An antibody Fv against a viral crossover junction endodeoxyribonuclease

This site on the crossover junction endodeoxyribonuclease of Sulfolobus islandicus rod-shaped virus 1 mixes hydrophobic side chains with polar loops and charges of both signs. An antibody has to cover the greasy parts while compensating the polar groups it takes out of water.

Target: MNIRQSGKYYEYKTLEILEKNGFKALRIPVSGTGKQALPDLIATKNNTIYPIEVKSTSKDVVTVRNFQIEKLFKFCEIFNFCECHPLVTVYYKKYKIVIVYELSQDVRTKEKIKFKYGINS

Starting Fv: VH: QVQLQQSGPRLVRPSQTLSLTCAISGDSVSSTVAAWSWIRQSPSRGLEWLGRTYYRSRWYNDYAVSVKSRITVNPDTSRNQFTLQLNSVTPEDTALYYCARLGSSKKNPIAKYWGQGTLVTVSS VL: QSALTQPASVSGSPGQSITISCTGTSSDPRRMNYVTWYQQHPDKAPKVLLYYVFIHASGVSSRFSGSKSGNTASLTISGLQAEDQADYHCSSYDSNGEMVFGGGTKLTVL

Here is the predicted structure of the unmutated complex.
């Protein structure tokens, strides 16, 4: 297994894209407990906080489970003085592209959501 | 989920005041992360932001330079709504008027929620 | 001068990709880092597609993508479908800090 090509690699690629586009961003390293509701990245722009879950796939679709969605919204609940909008970033390896998706509150009740590239939404 | 419902007259005579109301459900007009705005659309000028009201420890208003002398946007906390008053209208104020909830961001806030639109004609 | 310039119309056939441009003034290209794209079908209010150049609003298909180079932001629609026929508006802020919109682009799907 190549750790360099796992989630850590795509987290740094996502940071690069965000910073190039006017975000201030940093990566949150994995904690020792593994029970913390921590996003992979945190970014800010225009007085808004963005907790981010980073995904990659060799397919045209990725599935994000409820616990991954919920941890981002719970992170936002810490910040009651500004807007906080959870994001999912998906690196589609086949196409070498990153798509950034905002989550809305209505997805918190879903077991899972799918992000599909290049086909019907 | 936020929903915005507009009401008000659709015909206004020149020199009179255009008045529209936007009722809010799913959020509060006193939200500290929203700015309650009016945007209009006409064939000649496209979409134009007109002004907003918002609460940040107190009430603030910002108005577009083009209408600043004629516009008032007021909150109504008891009815959970906000209003547009545009004085001294001319036929050039004929447009489709939208209320919108904008985010609290300073640079180009995002208009995620819009009312249904009210076509207001200014004609004698 | 106009704060944001868009082509008046573009067209494409189903399955093709099209691009709509939004060009600001050259004096401060940093305003283009805040471009938001709205889609508007006839008799409907505008709907956010992308904001801050490339972030997808909730539920927006990956067929829509955004980019920016210098003073121009671009909306690209891949795999064009009949329901993409609509008006598209870009927005940012002007020298007064006010929200401004481009003139709009009518997309026709042939």
């Amino acid at each position: 297994m190549n750790i360099r090509q796992s989630g850590k690699y795509y987290e740094y690629k996502t940071l690069e894209i965000l910073e190039k586009n006017g975000f201030k961003a940093l990566r949150i390293p994995v904690s020792g407990t593994g029970k913390q509701a921590l996003p992979d990245l945190i970014a800010t722009k225009n007085n808004t906080i963005y907790p981010i879950e980073v995904k990659s796939t060799s397919k045209d679709v990725v599935t994000v489970r409820n616990f991954q969605i919920e941890k981002l919204f719970k992170f936002c609940e810490i910040f009651n003085f500004c807007e906080c909008h959870p994001l999912v970033t998906v690196y589609y390896k086949k196409y070498k592209i990153v798509i950034v998706y905002e989550l809305s509150q209505d997805v918190r009740t879903k077991e899972k959501i799918k992000f599909k590239y290049g086909i019907n939404s | 989920q936020v929903q915005l419902q507009q009401s008000g007259p659709r015909l206004v005579r020149p020199s009179q005041t255009l008045s529209l109301t936007c009722a809010i459900s799913g959020d509060s007009v006193s939200s500290t992360v929203a700015a309650w705005s009016w945007i209009r659309q006409s064939p000649s000028r496209g979409l134009e932001w007109l002004g907003r009201t918002y609460y940040r420890s107190r009430w603030y208003n910002d108005y577009a330079v083009s209408v600043k002398s004629r516009i008032t946007v007021n909150p109504d906390t008891s009815r959970n709504q906000f209003t547009l008053q545009l004085n001294s209208v001319t036929p050039e104020d004929t447009a489709l008027y939208y209320c919108a909830r904008l985010g609290s961001s300073k640079k180009n806030p995002i208009a995620k929620y819009w009312g249904q639109g009210t076509l207001v004609t200014v004609s004698s | 001068q106009s704060a944001l310039t868009q082509p008046a119309s573009v067209s494409g056939s189903p399955g093709q990709s099209i691009t709509i441009s939004c060009t600001g003034t050259s004096s401060d290209p940093r305003r283009m880092n805040y471009v938001t794209w709205y889609q508007q079908h006839p008799d409907k209010a505008p709907k956010v597609l992308l904001y801050y150049v490339f972030i997808h609003a909730s539920g927006v298909s990956s067929r829509f993508s955004g980019s920016k180079s210098g003073n121009t932001a671009s909306l690209t629609i891949s795999g064009l479908q009949a329901e993409d026929q609509a008006d598209y508006h870009c927005s940012s802020y002007d020298s007064n800090g006010e929200m401004v919109f481009g003139g709009g682009t009518k997309l026709t799907v042939l």

Every structure here, and every gain, loss or tie, was computed rather than measured. Numbering is sequential along each chain. HC and LC mark the antibody's heavy and light chains, and unmarked residues are the target's. Each variant was made from the best design so far, the parent.

The first variant combined HC S105T in CDR-H3, where serine hydrogen-bonded to T48 and the N46 backbone, with LC S58Q in CDR-L2, where serine bonded to target S104. It was predicted to bind about as well as the parent, which was kept. Threonine held N46 but lost T48, and glutamine reached the backbone of target S104, apparently an even trade.

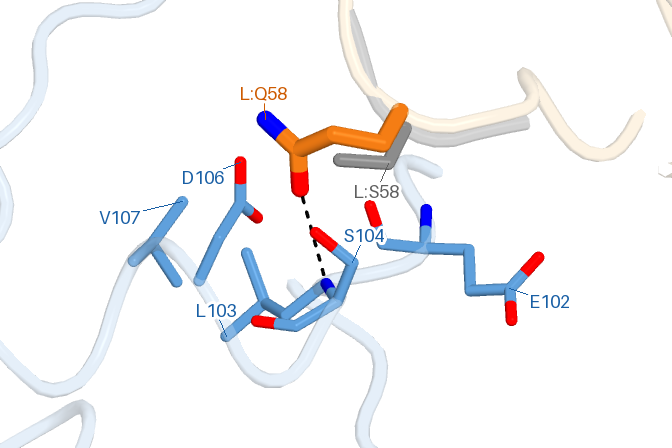
LC S58Q near target L103 and S104, with the old side chain gray, the new one orange and target residues blue. The close-ups each come from a single predicted structure, whose polar contacts are dashed; a bond that most other predictions lack is treated as absent in the text.

LC Y51K replaced a framework tyrosine bonded to E102, while LC H56W replaced a histidine that lay against I99 and Y101 and paired backbones with V100 and E102. With these edits, predicted binding was greatly weakened. The antibody could not be placed reliably, so no contacts explain the loss, and neither edit can be blamed alone.

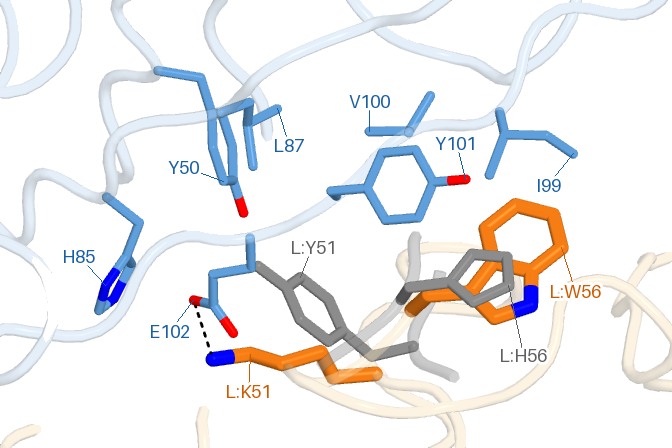
LC H56W and LC Y51K near target I99, V100, Y101 and E102.

LC H56L changed only that histidine beside I99 and Y101. So edited, the Fv was expected to bind about as strongly, and the parent stayed. Leucine gave up I99 but kept Y101 and the backbone pairing, suggesting that the imidazole was dispensable.

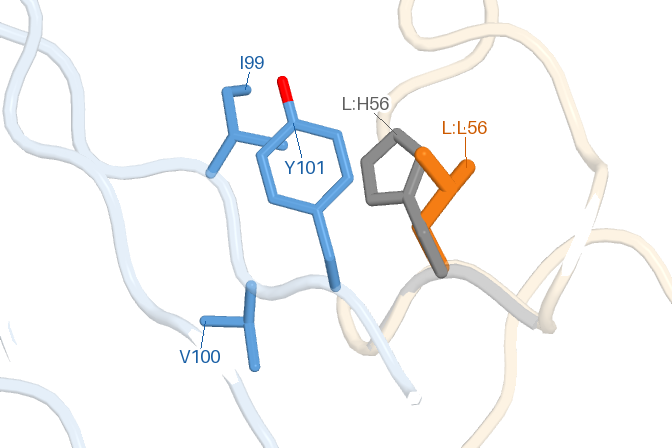
LC H56L beside target I99, V100 and Y101.

LC N33D altered a CDR-L1 residue whose backbone bonded to K45. Predicted binding was about the same, and the edit was set aside. Aspartate kept the backbone bond but formed no salt bridge, so its charge seemed to go unused.

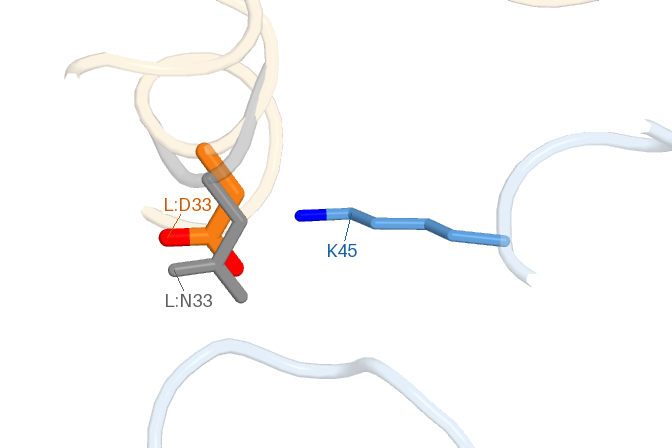
LC N33D beside target K45.

LC F54R replaced a CDR-L2 ring resting on N21 and V100. Introducing it weakened modelled binding severely. No dependable pose emerged, though a charged group would plausibly be costly to bury against V100.

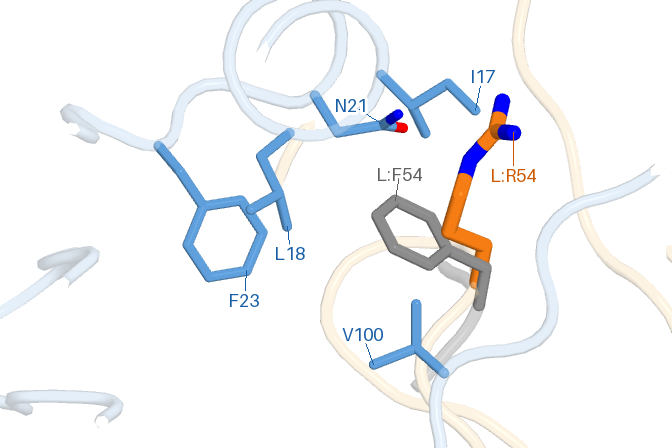
LC F54R among target I17, L18, N21, F23 and V100.

HC G103K added a side chain where a CDR-H3 glycine only grazed E83. This Fv was predicted to bind far less strongly. Lysine contacted E83 and bonded to H85, but HC S105 lost its hydrogen bonds to N46 and T48. Making room for lysine probably disturbed the loop.

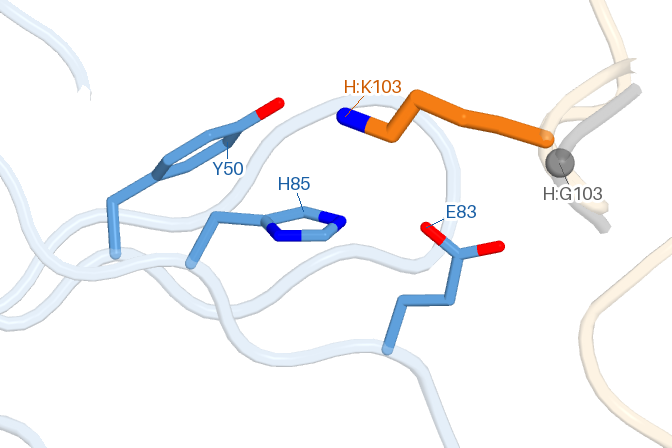
HC G103K near target Y50, E83 and H85.

HC S105R replaced the serine bonded to N46 and T48, and HC K112F replaced a lysine salt-bridged to E102. The variant's computed binding was far worse. Arginine lay against N47, phenylalanine hardly reached E102, and neighbouring CDR-H3 backbone bonds to E83 and N46 disappeared. Both the lost charge pair and a displaced loop may have contributed.

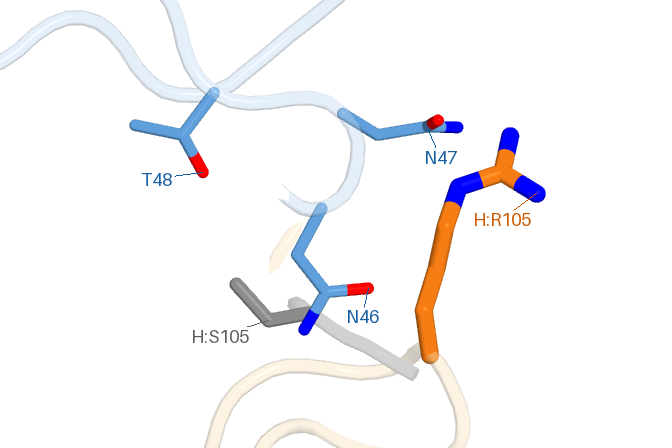
HC S105R near target N46, N47 and T48.

HC S105R, again at the serine holding N46 and T48, was then paired with LC N33W, at the backbone contact to K45. Together they weakened predicted binding. Tryptophan kept that bond and touched G22, while arginine again settled on N47 and the same CDR-H3 backbone bonds vanished. The repetition casts suspicion on arginine without isolating it.

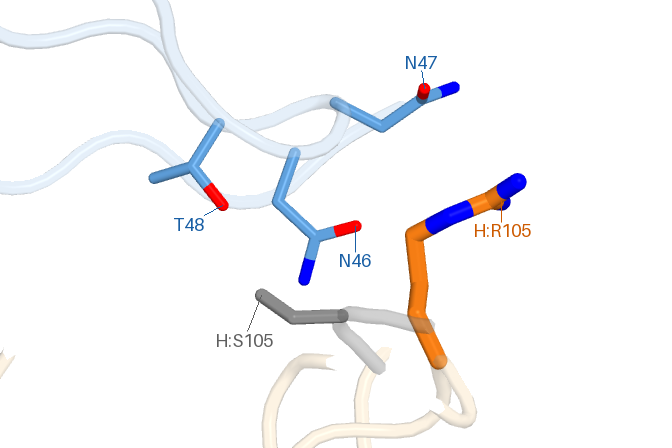
HC S105R with target N46, N47 and T48.

LC F54Q put a neutral amide in place of the ring on N21 and V100. The edited Fv was expected to bind less strongly. Glutamine touched both residues and even hydrogen-bonded to N21, but that probably could not repay the loss of buried aromatic surface.

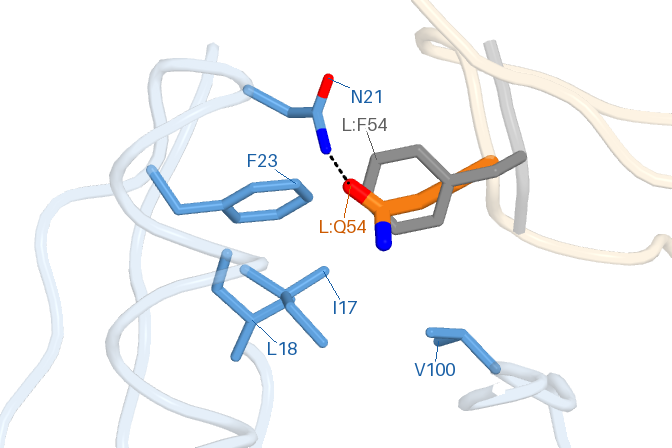
LC F54Q near target I17, N21, F23 and V100.

HC V33F enlarged a CDR-H1 valine lying against C82 and E83. This variant was predicted to bind slightly better and became the parent. Phenylalanine touched the same residues, perhaps covering them a little more fully.

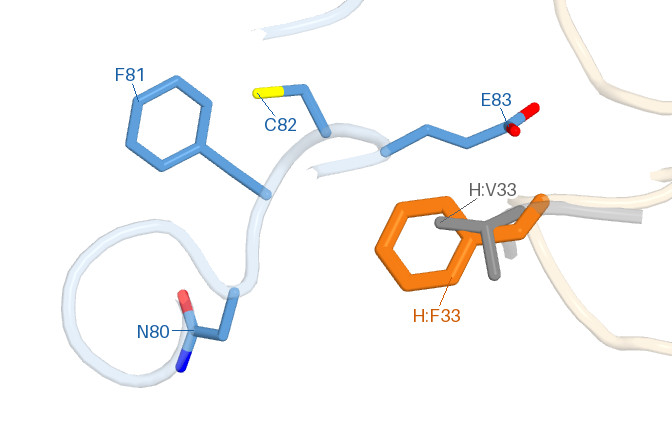
HC V33F beside target N80, F81, C82 and E83.

HC S104K and HC S105Y replaced adjacent serines, the first bonded to E83 and the second to N46 and T48. With both introduced, modelled binding fell sharply. Lysine found no lasting partner, tyrosine leaned on N46 and N47, and HC K106 and HC K107 lost their backbone bonds to N46. The loop probably could not seat both large side chains.

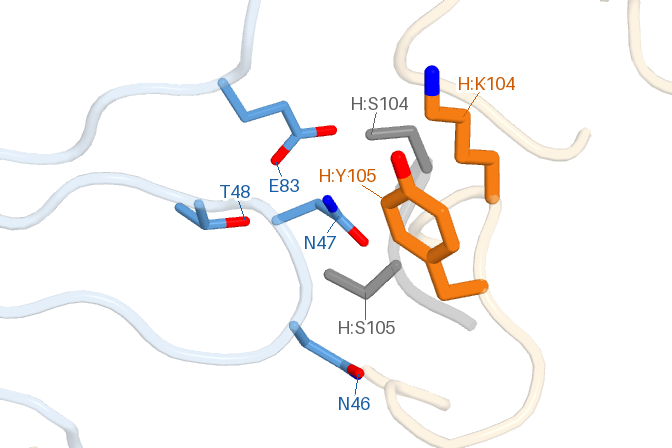
HC S105Y and HC S104K near target N46, N47, T48 and E83.

HC F33V returned the residue on C82 and E83 to valine, while LC Y34D replaced a CDR-L1 tyrosine resting on K45 and N46. This Fv was predicted to bind far more strongly and became the parent. Aspartate formed a salt bridge with K45, and valine retained C82 and E83. Elsewhere, HC R101 took over E83 from HC S104, and the light chain gained backbone bonds to N21. Since only LC Y34D now differed from the start, it earned the credit, probably by giving K45 a countercharge.

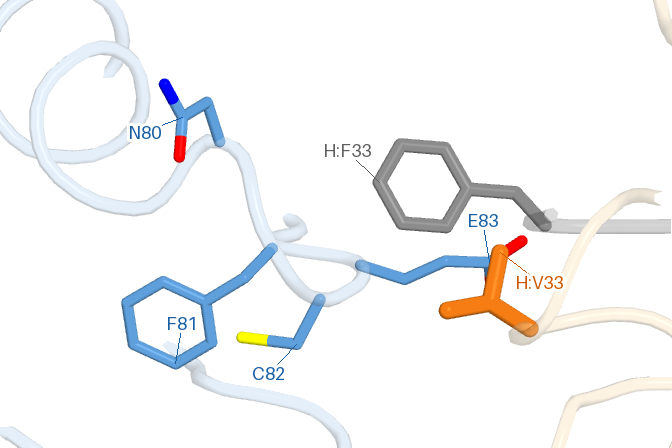
HC F33V beside target N80, F81, C82 and E83.

HC K112R changed the lysine paired with E102, and LC N33D changed an asparagine that now contacted N21. They improved predicted binding slightly, and both were carried forward. Arginine bridged E83 and E102 and bonded to H85, while HC R101 released E83. The aspartate's backbone bonded to K45. A broad guanidinium should suit a pair of carboxylates, but neither edit was tested alone in this parent.

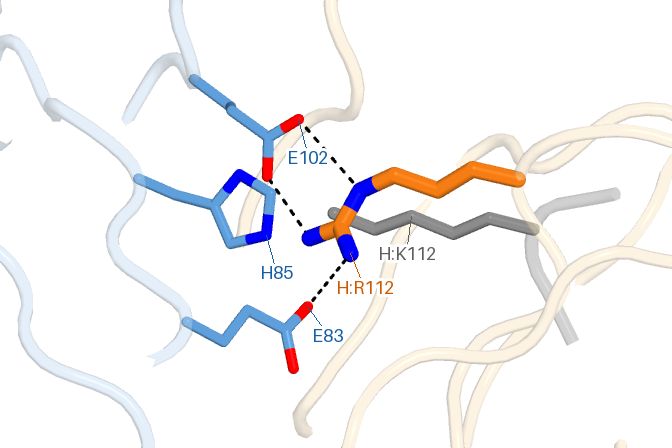
HC K112R among target E83, H85 and E102.

LC D34Y replaced the aspartate paired with K45, and LC F54S replaced the ring now covering I17, N21 and V100. Computed binding was far worse. There was no trustworthy pose to inspect, although earlier variants suggested that either edit could be costly.

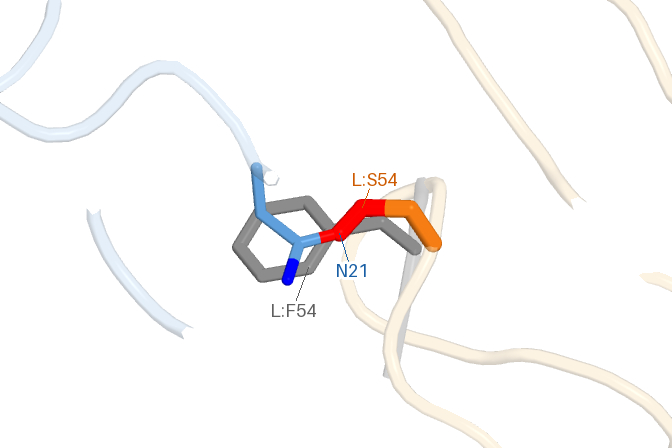
LC F54S near target N21, with the old binder laid onto the new pose.

LC D33Y put a ring on the position whose backbone held K45. The Fv was expected to bind about as strongly, and the parent was retained. Tyrosine kept the bond and touched N21, while some framework bonds to S121 were lost. A contact made through the main chain would explain this tolerance.

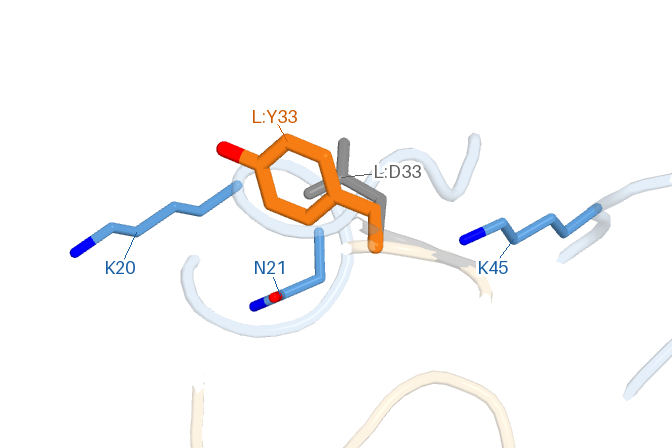
LC D33Y near target K20, N21 and K45.

HC S104H replaced a serine that now bonded to E83 and the N47 backbone. It left predicted binding essentially unchanged and was not adopted. Histidine lay against N47 and C82, and LC D34 gained a bond to N46, perhaps offsetting the lost serine bonds.

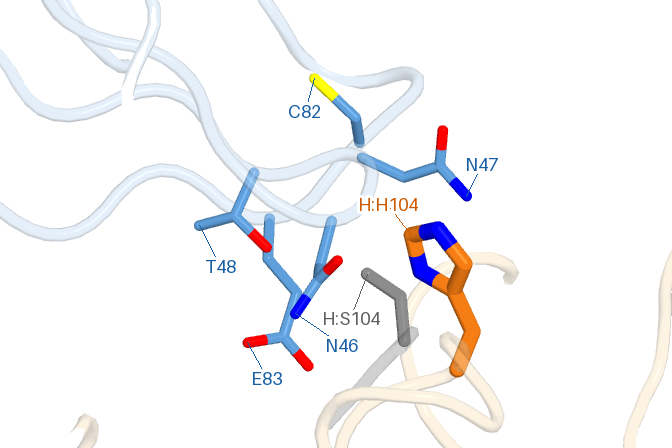
HC S104H near target N46, N47, C82 and E83.

LC H56R changed the histidine beside I99 and Y101. With it, modelled binding was weakened. Arginine kept Y101 and the backbone pairing, as leucine had, while framework contacts around G118 and S121 rearranged. Its own contacts do not explain the loss, though its charge may have been unwelcome there.

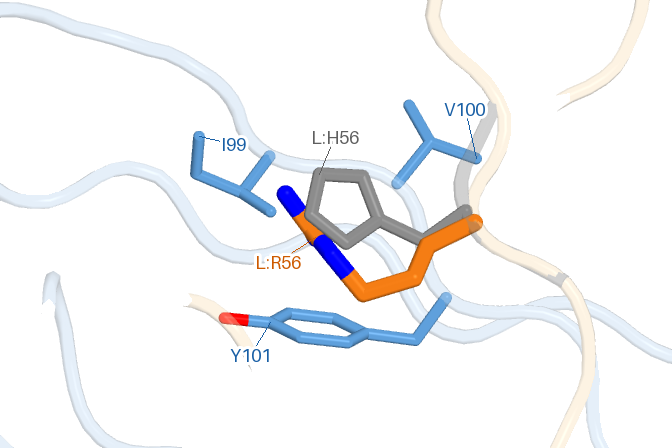
LC H56R beside target I99, V100 and Y101.

The best design carried HC K112R, LC N33D and LC Y34D. It had a confidently modelled interface and was predicted to bind far better than the start.

Final Fv: VH: QVQLQQSGPRLVRPSQTLSLTCAISGDSVSSTVAAWSWIRQSPSRGLEWLGRTYYRSRWYNDYAVSVKSRITVNPDTSRNQFTLQLNSVTPEDTALYYCARLGSSKKNPIARYWGQGTLVTVSS VL: QSALTQPASVSGSPGQSITISCTGTSSDPRRMDDVTWYQQHPDKAPKVLLYYVFIHASGVSSRFSGSKSGNTASLTISGLQAEDQADYHCSSYDSNGEMVFGGGTKLTVL

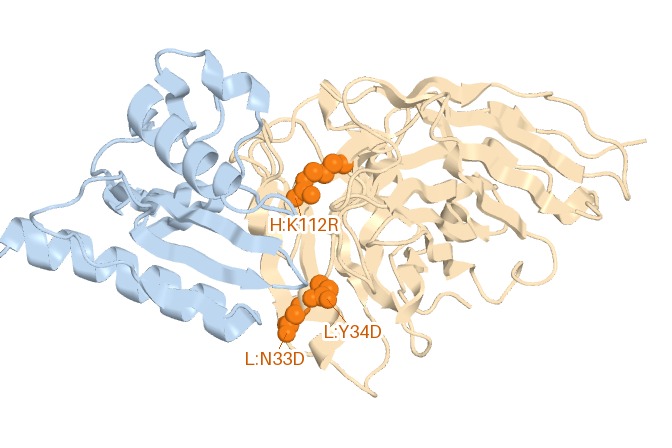
The final complex, with the target pale blue, the binder pale orange and the side chains that differ from the start as orange spheres.

The predictions favored, most clearly, an aspartate at LC 34 to pair with K45, and a phenylalanine at LC 54 to cover I17, N21 and V100. More tentatively, they favored arginine at HC 112 between E83 and E102. LC 56 paired backbones with V100 and E102 and accepted histidine or leucine, while LC 33 and HC 104 allowed some variety. HC 103 did better as glycine, and HC 105 as serine or threonine, although larger residues there were only tried alongside other edits.

The predictions argued against polar or charged replacements at LC 54, arginine at LC 56, and crowding CDR-H3 against the target's N46 loop. New contacts alone were a poor guide, since several variants gained them and still lost predicted affinity.